User: A tyrosine on one of the target's helices sits at the binding site, near a stretch of strands bearing greasy side chains. The target is a DUF5642 domain-containing protein from Nocardiopsis, possibly just one domain of it.

Target sequence: MRSCHRPPRSHRVDAGHKGNLAILPPFSRPGLRTTAAAALALGLTACGGGGAEAQGDADQLHEAQLLQFQDVTQLSEGGESGAYSELTTVQYSAEIRDGTELDKPECVDATNRWGDLDTVQDAPTSVATYEWEKGVVTSLLVQLPSEEASEALDETPPADCSEYTATYEDGTSSEYSVGDLDLQEVGDESRAHSIDVETDGELSSMISVLYRNDGVLGTTSVIGDGDPAEYEEMLVGFTEAAIDRQNQTLG

The starting design, a 64-residue minibinder: RRRREREREILKKFAQIFAVMGNPVAAGAIEKAAEEEEDDDDDDGSERRRRLFRLLVRIFFRRR

Predicted complex (target, then binder):
């Protein structure tokens, strides 16, 4: 495909593009961004009009994932890139969530609610998994315009989602506890949280940092039962190194 | 064998947990690791999946 059928003139607008305005002055008038922008829509593509190739942008984003940070090393098996909603890991998680009943339905995905935003579904995305002797580390990167990435960070859980219970399709259940963390800010803006999950007397924990680096919305998580203070220190260091690599690679 | 089967059941539970908490990367990685051996023709791919599985088992399965 060469992508793009047409450039469109899609139209309406009309206002003229040009026009009228006679402008003028500066040729552009408020609200004119459009058709010209649409005509230029990503003029770097061969057809100019179809928008970016999400897979190609996702592959570039994937190259920006850290290969290693101290003794945290990327696993090639755990990686994937593509449009967010097309990732198999995203689809698999959605299947499980669809089969799970919560006592507070609004709390599903409580710490990742931005994943339901329309603007995220087609966005270039990269996921990577890392081995570390003290836990499993994951890194999720999504490419969005900076303002949309900032708005996605503001998608925080509802106030009553600090504790909730999930019952899975097999009838077993888990109790979730979500807490905010006061962690050193990283990137342009960030927030952090912890989740503890108890299932049949066994506790599982995850600590995550959500951050923005310009048009990159990132999430770094560590999962395990190790020392929380050590996890927090590693998350800050890992994420700062990740941002440095993003700046070098994406540029 | 019996221990490996129990370990896979535990990992499957963690995949459910992480899917509900909103970490699809972890959920997907655990699901891949919990699958029985895949017939990859490439030693590198198969070996890396087994490393991921052993790592997850080591971290999430308490040993006695």
């Amino acid at each position: 495909m060469r992508s793009c059928h047409r450039p469109p003139r899609s139209h309406r607008v009309d206002a003229g593009h040009k026009g009228n305005l006679a402008i003028l002055p500066p040729f552009s008038r408020p609200g004119l961004r459009t058709t010209a922008a649409a005509a230029l829509a990503l003029g770097l593509t061969a057809c100019g009009g179809g928008g970016a190739e999400a897979q190609g942008d996702a592959d570039q984003l994937h190259e920006a994932q850290l290969l290693q940070f101290q003794d945290v090393t990327q696993l090639s098996e755990g990686g994937e890139s593509g449009a967010y909603s097309e990732l198999t890991t995203v689809q698999y998680s959605a299947e499980i969530r669809d089969g799970t009943e919560l006592d507070k339905p609004e709390c599903v995905d409580a710490t990742n609610r931005w994943g339901d935003l329309d603007t995220v579904q087609d966005a270039p995305t990269s996921v990577a998994t890392y081995e570390w002797e003290k836990g499993v580390v994951t890194s999720l990167l999504v490419q969005l315009p900076s303002e949309e990435a900032s708005e996605a960070l503001d998608e925080t859980p509802p106030a009553d989602c600090s504790e909730y219970t999930a019952t899975y399709e097999d009838g077993t259940s888990s109790e979730y506890s979500v807490g905010d963390l006061d962690l050193q800010e990283v990137g342009d803006e960030s927030r952090a949280h912890s989740i503890d999950v108890e299932t049949d007397g066994e506790l599982s924990s995850m600590i995550s940092v959500l951050y923005r680096n310009d048009g990159v919305l990132g999430t770094t998580s560590v999962i395990g039962d190790g020392d929380p203070a050590e996890y927090e220190e590693m998350l800050v260091g890992f994420t700062e190194a990740a941002i440095d690599r993003q700046n070098q690679t994406l540029g | 064998r019996r221990r490996r089967e129990r370990e896979r059941e535990i990992l499957k539970k963690f995949a459910q947990i992480f899917a509900v908490m909103g970490n699809p990367v972890a959920a997907g990685a655990i699901e891949k690791a919990a699958e029985e051996e895949e017939d990859d023709d490439d030693d590198d791919g198969s070996e890396r999946r087994r490393r991921l599985f052993r790592l997850l088992v080591r971290i999430f399965f308490r040993r006695r």

How do they meet?

Expert: That tyrosine is the target's Tyr92, touched by binder helices 1 and 2. Helix 1 also reaches target Tyr176 and Met206, while helix 4 lies along Glu131 and Val136. Every structure here, and every gain, loss or tie, is a computed estimate rather than a measurement. Each candidate is compared with the template, the best design so far.

User: In the model, does A27L/R58L tighten or loosen the complex?

Expert: It loosens it drastically, leaving no reliable pose. Binder Ala27 rests against target Tyr92, and Arg58 hydrogen-bonds to the backbone of target Glu133. Leucine may crowd the first spot and cannot make that side-chain bond at the second, but either substitution could be responsible.

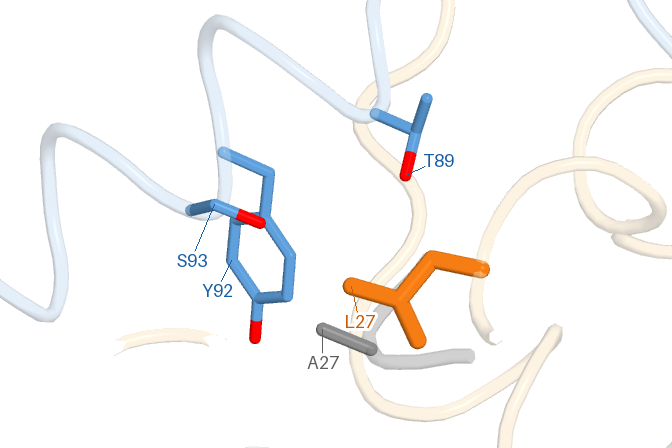
A27L near target Thr89, Tyr92 and Ser93, with the old side chain gray, the new one orange and target residues blue. The close-ups each come from a single predicted structure, whose polar contacts are dashed; only those that persist from model to model count as bonds in the text.

User: Is A26M/A29Q deleterious to binding?

Expert: No, it is predicted to be neutral. Both alanines only graze the target. Met26 reaches target Val136, Thr138 and Ile223, and Gln29 meets Gly78, but binder Ala27 loses its contact with Tyr92 and Glu31 its hydrogen bond there. Gains and losses may cancel, and the starting design remains the template.

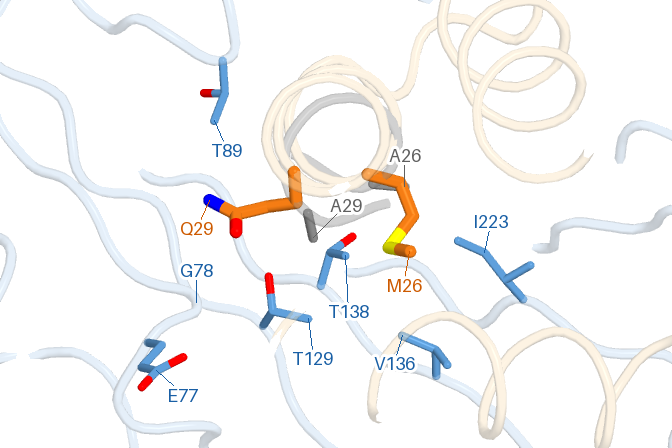
A26M/A29Q among target Gly78, Thr129, Val136, Thr138 and Ile223.

User: Is P24E likely to strengthen binding?

Expert: Yes, the prediction improves. Pro24, in binder helix 2, simply leans on target Val90. Glutamate keeps that contact, adds Ser93 and hydrogen-bonds to Tyr84 and Asn112. Its reach probably lets it satisfy polar groups that proline cannot, with the target's positive Arg97 nearby. This candidate becomes the template.

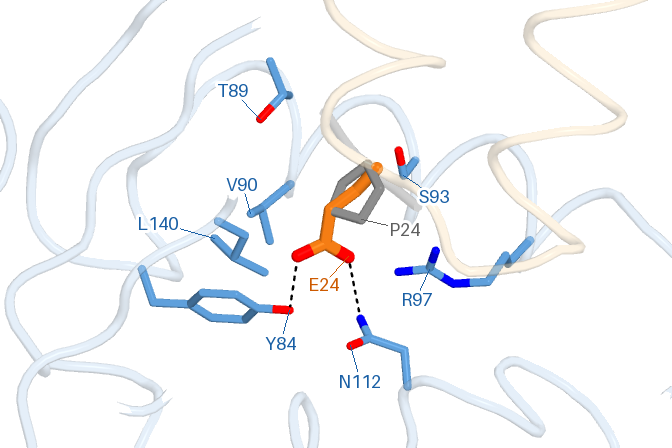
P24E with target Tyr84, Val90, Ser93, Arg97 and Asn112.

User: Does V25T/L56F undermine what the template does well?

Expert: No, in the model it builds on it, and both substitutions are kept. Thr25 touches target Val127 and Thr138 as valine does, and Phe56 replaces leucine against Val136. Elsewhere, binder Phe18 gains target Met206, Ala27 regains Tyr92, and Lys32 bonds to the Glu77 backbone. The binder may sit better overall, though neither substitution can be credited alone.

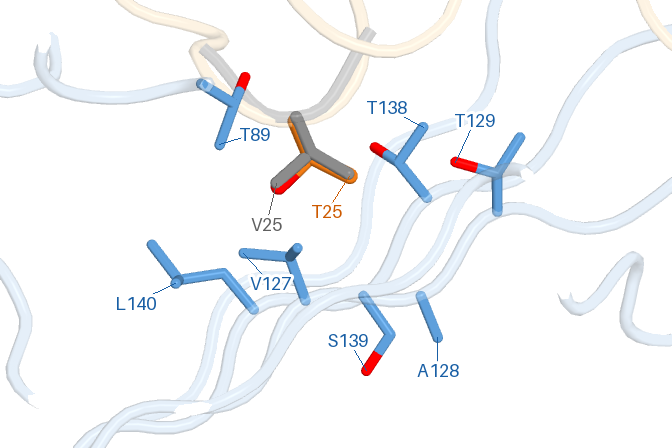
V25T beside target Val127, Thr129 and Thr138.

User: What is the predicted effect of Q16E/V20E/T25I/K32Q?

Expert: Negative, and strongly so. Glu20 bonds to target Tyr164, but puts a charge among aromatic rings where valine fits against Thr100, Tyr168 and Tyr176. Glu16 lies near the target's like-charged Asp170, Ile25 extends to Ser139 and Leu140, and Gln32 gives up the bond to Glu77. Burying Glu20 is one plausible cost among several.

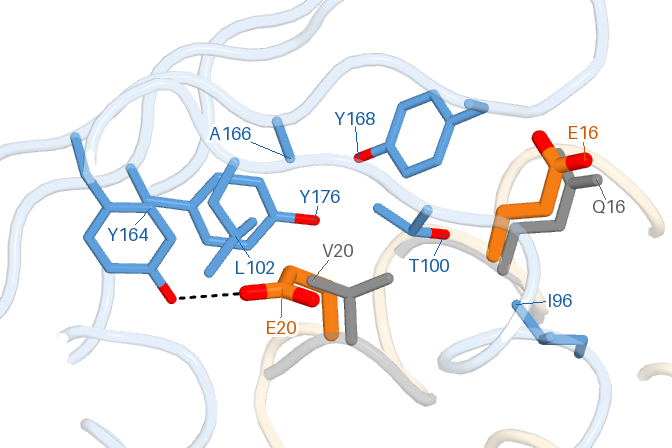
V20E and Q16E near target Ile96, Thr100, Tyr164, Tyr168 and Tyr176.

User: Does A26L tighten or loosen the modelled complex?

Expert: It loosens it. Leucine presses on target Thr138 and Ile223, which alanine only brushes, but binder Phe18 loses target Met206, Lys32 its bond to Glu77, and Arg51 its contact with Leu75. The branched side chain may nudge the binder out of place, whereas flexible methionine, in an earlier template and alongside A29Q, is tolerated.

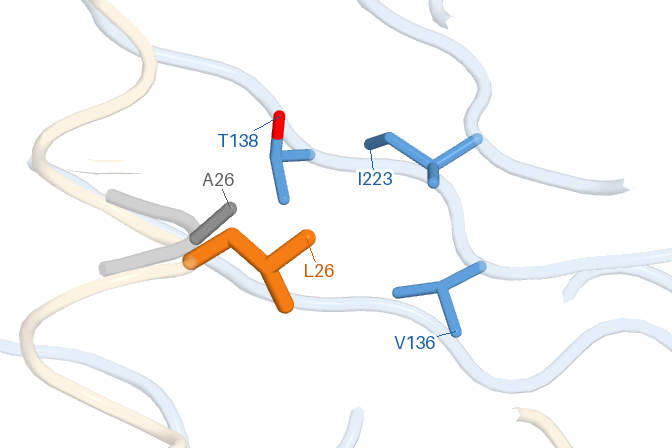
A26L facing target Val136, Thr138 and Ile223.

User: Is F18R/R51A deleterious?

Expert: Yes, severely in the prediction, with no trustworthy placement of the binder. Phe18 sits against target Met206 and Ile223, a greasy patch ill suited to arginine's charge. Alanine at 51 also cannot keep the salt bridge to target Glu131. Either loss could be enough.

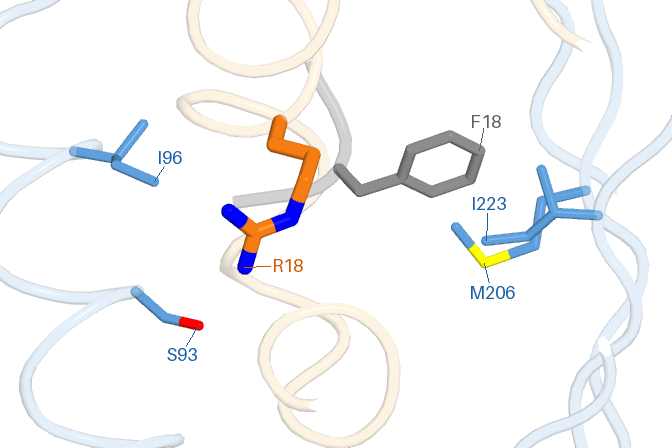
F18R near target Ser93, Ile96, Met206 and Ile223.

User: Is E24Q/A26V/E31A/L55I likely to strengthen binding?

Expert: No, it probably weakens it greatly, and the computed pose is uncertain. Glutamine lacks the charge for the salt bridge that the template's Glu24 makes with target Arg97. Ala31 cannot hydrogen-bond to target Tyr92, Val26 adds branched bulk near Thr138, and Ile55 reshapes a contact with Glu131 and Val136. These effects cannot be separated.

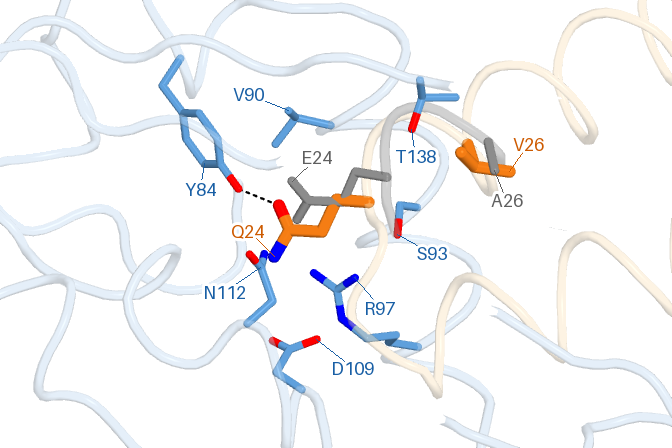
E24Q and A26V with target Tyr84, Arg97, Asn112 and Thr138.

User: Does E24D/T25I undermine the template's strengths?

Expert: Yes, by a wide predicted margin. Asp24 keeps the salt bridge to target Arg97 and bonds to Ser93, but loses Tyr84 and Asn112, presumably because it is shorter. Ile25 again extends to target Ser139 and Leu140, while binder Phe18 loses Met206. Charge alone may not suffice at 24, or isoleucine may be too large at 25.

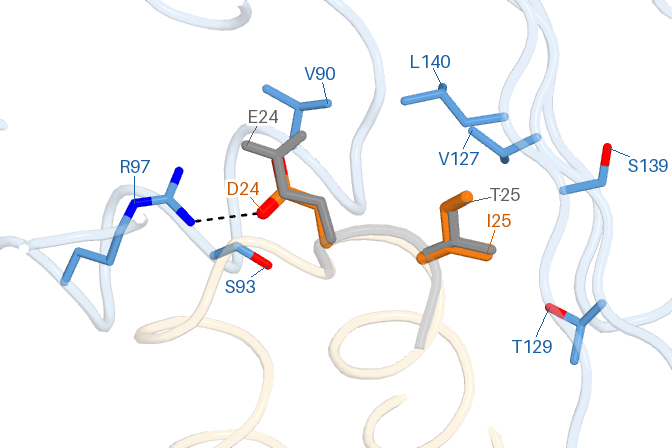
E24D/T25I with target Ser93, Arg97, Val127, Ser139 and Leu140.

User: What does the model make of V20E/T25Q/A27V/E31Q?

Expert: Negative, markedly. Glu20 again lodges by target Tyr164 and Tyr176, and Gln25 reaches Ser139 and Leu140. Val27 and Gln31 both touch target Tyr92, but the hydrogen bond from position 31 is gone. A charge at 20 and extra bulk at 25 recur among poor candidates, though neither appears alone.

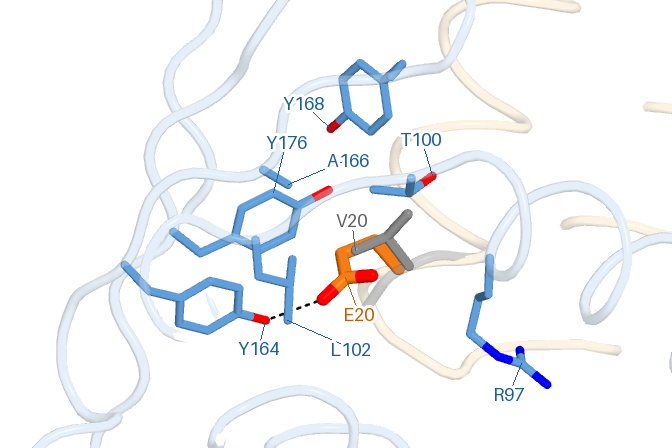
V20E among target Thr100, Tyr164, Ala166, Tyr168 and Tyr176.

User: Does K12M/F18D/A26V/K32R tighten or loosen the computed complex?

Expert: It loosens it so much that no dependable pose emerges. Asp18 replaces the ring against target Met206 and Ile223 with a small charged group, a likely culprit. However, Val26 also adds bulk, Arg32 alters the residue bonded to target Glu77, and Met12 replaces a lysine that skims Tyr92.

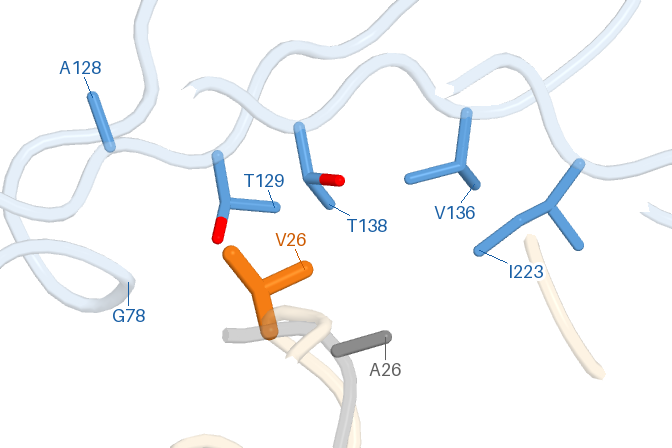
A26V, with the variant laid onto the earlier design's pose, near target Val136, Thr138 and Ile223.

User: Is K13E/A27V deleterious to binding?

Expert: Yes, it is predicted to be highly deleterious, and the binder's position is left unresolved. Lys13 lies loosely by target Asp170 and Thr172, so glutamate could bring repulsion. Valine may crowd target Tyr92, although an earlier candidate carrying Val27 does retain a pose.

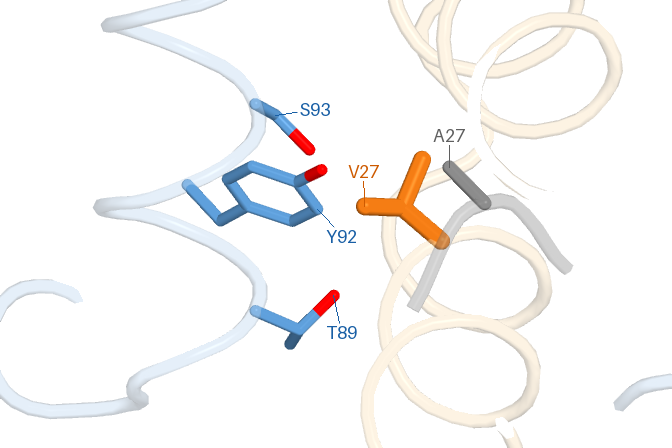
A27V beside target Thr89, Tyr92 and Ser93.

User: Is K12V/A19S/E24T/K32R likely to strengthen binding?

Expert: No, much weaker binding is expected. Ser19 adds a hydrogen bond to target Ser93, Arg32 adds a salt bridge to Glu80 and a bond to Thr88, and Val12 remains peripheral. But Thr24 forfeits the links to target Tyr84, Thr89, Asn112 and Arg97, and binder Glu31 loses its bond to Tyr92. Those losses plausibly outweigh the additions.

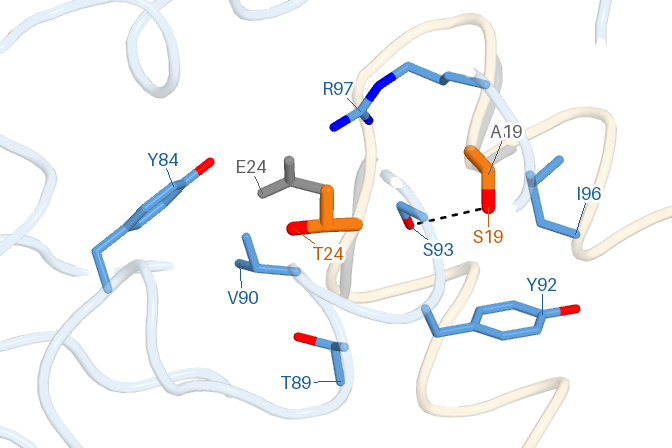
E24T and A19S with target Tyr84, Ser93, Ile96 and Arg97.

User: Does F60L undermine the template?

Expert: No, it keeps pace in the model, and the template stays. Binder Phe60 rests on target Ile223, which leucine hardly reaches, so that contact seems dispensable. Binder Phe18 also loses Met206 here, suggesting that this loss alone does not explain the poorer candidates.

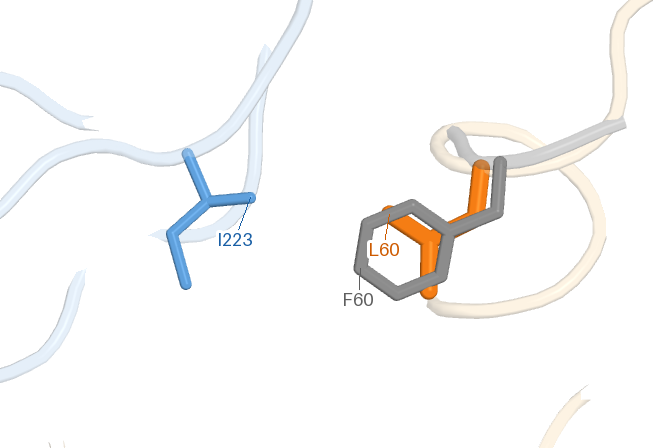
F60L next to target Ile223.

User: What is the computed effect of K13R/F14Y/Q16E/I59V?

Expert: Positive, and this becomes the template. Where Lys13 makes only glancing contact, Arg13 lies against target Tyr168, forms a salt bridge with Asp170 and bonds to Thr172. Tyr14 settles onto target Ser204, while Glu16 and Val59 keep their predecessors' partners. Binder Met21 gains backbone bonds to target Ala110 and Thr111. Arg13 may also offset the charge of Glu16, but the credit belongs to the group.

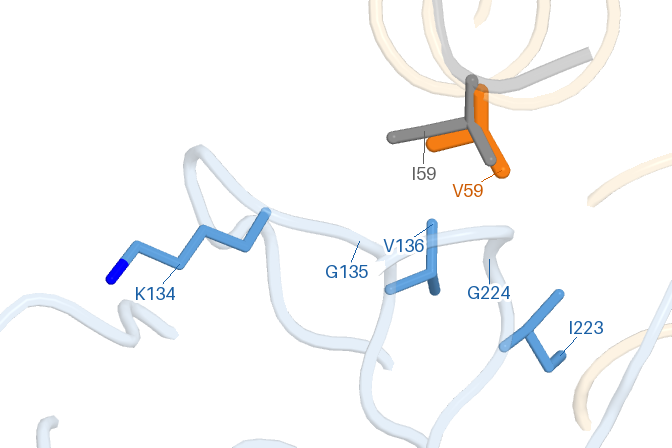
I59V near target Gly135, Val136 and Ile223.

User: Does V20I/K32I/R48S/L55F tighten or loosen the modelled complex?

Expert: It loosens it. Ile20 adds target Ile96 and Arg97, Ser48 bonds to Ser76, and Phe55 reaches Leu75. Yet the backbone-to-backbone bonds from binder positions 20 and 21 to the target's Asp109–Thr111 loop disappear, and Ile32 cannot bond to Glu77. Extra bulk at 20 may hold that loop away, though it is not tested alone.

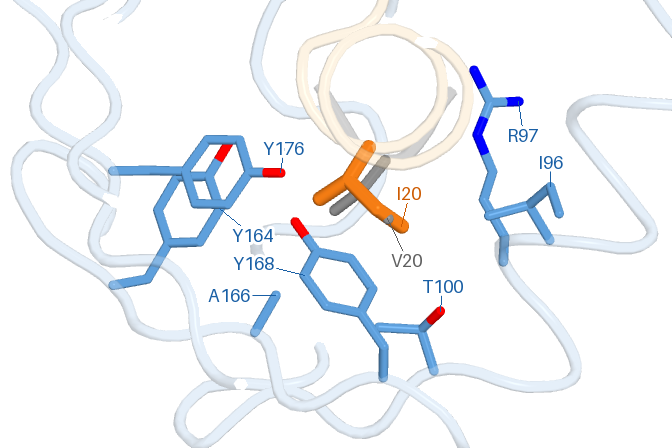
V20I among target Ile96, Arg97, Thr100 and Tyr176.

User: Is K12Y/E16D/V20R/M21Y deleterious?

Expert: Yes, heavily, according to the model, which finds no convincing pose. Binder Val20 and Met21 nestle against target Tyr176, with Met21 also meeting Ile195 and Met206. A charged arginine and a rigid tyrosine probably fit poorly there. Asp16 also shortens a side chain lying on target Ile96 and Tyr168, and Tyr12 adds bulk near Tyr92, so the cause remains open.

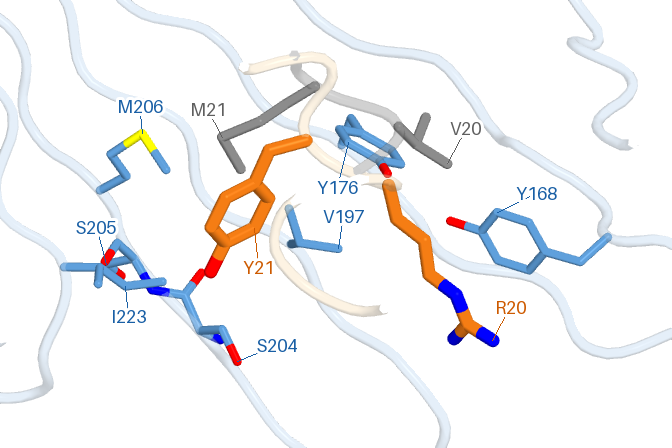
M21Y and V20R near target Tyr168, Tyr176, Val197 and Met206.

User: Which design comes out best overall?

Expert: The one carrying K13R/F14Y/Q16E/P24E/V25T/L56F/I59V. It is predicted to bind far better than the starting design, with a confidently modelled interface.

Its sequence is: RRRREREREILKRYAEIFAVMGNETAAGAIEKAAEEEEDDDDDDGSERRRRLFRLFVRVFFRRR

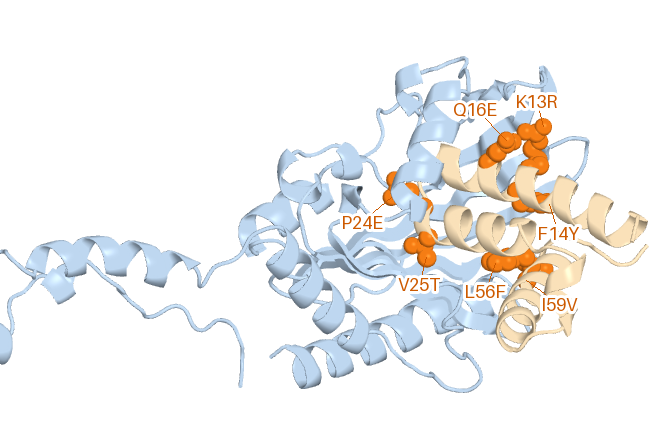
The whole final complex, with the target pale blue, the binder pale orange and side chains that differ from the start as orange spheres.

User: What does this target want from a binder?

Expert: The predictions favor a hydrophobic core with well-placed polar groups around it. In binder helix 1, Ile17, Phe18, Val20 and Met21 cover target Tyr176, Ile195, Val197, Met206 and Ile223, while the backbone at 20 and 21 bonds to the Asp109–Thr111 loop. Glutamate at 24 is the best-supported choice, with the length to reach target Tyr84 and Asn112 and the charge to pair with Arg97.

On evidence mostly from combined substitutions, they also favor arginine at 13 facing target Asp170, small residues at 25 and 27, and Lys32, Arg51 and Arg58 toward target Glu77, Glu131 and the Glu133 backbone. Binder positions 55, 56 and 59 supply nonpolar contact with target Val136, while 60 accepts phenylalanine or leucine.

They disfavor leucine at 26 and, less certainly, charges at 18 or 20, an acid at 13, and shortening or neutralizing Glu24. In these models, an added contact is often not worth disturbing those already in place.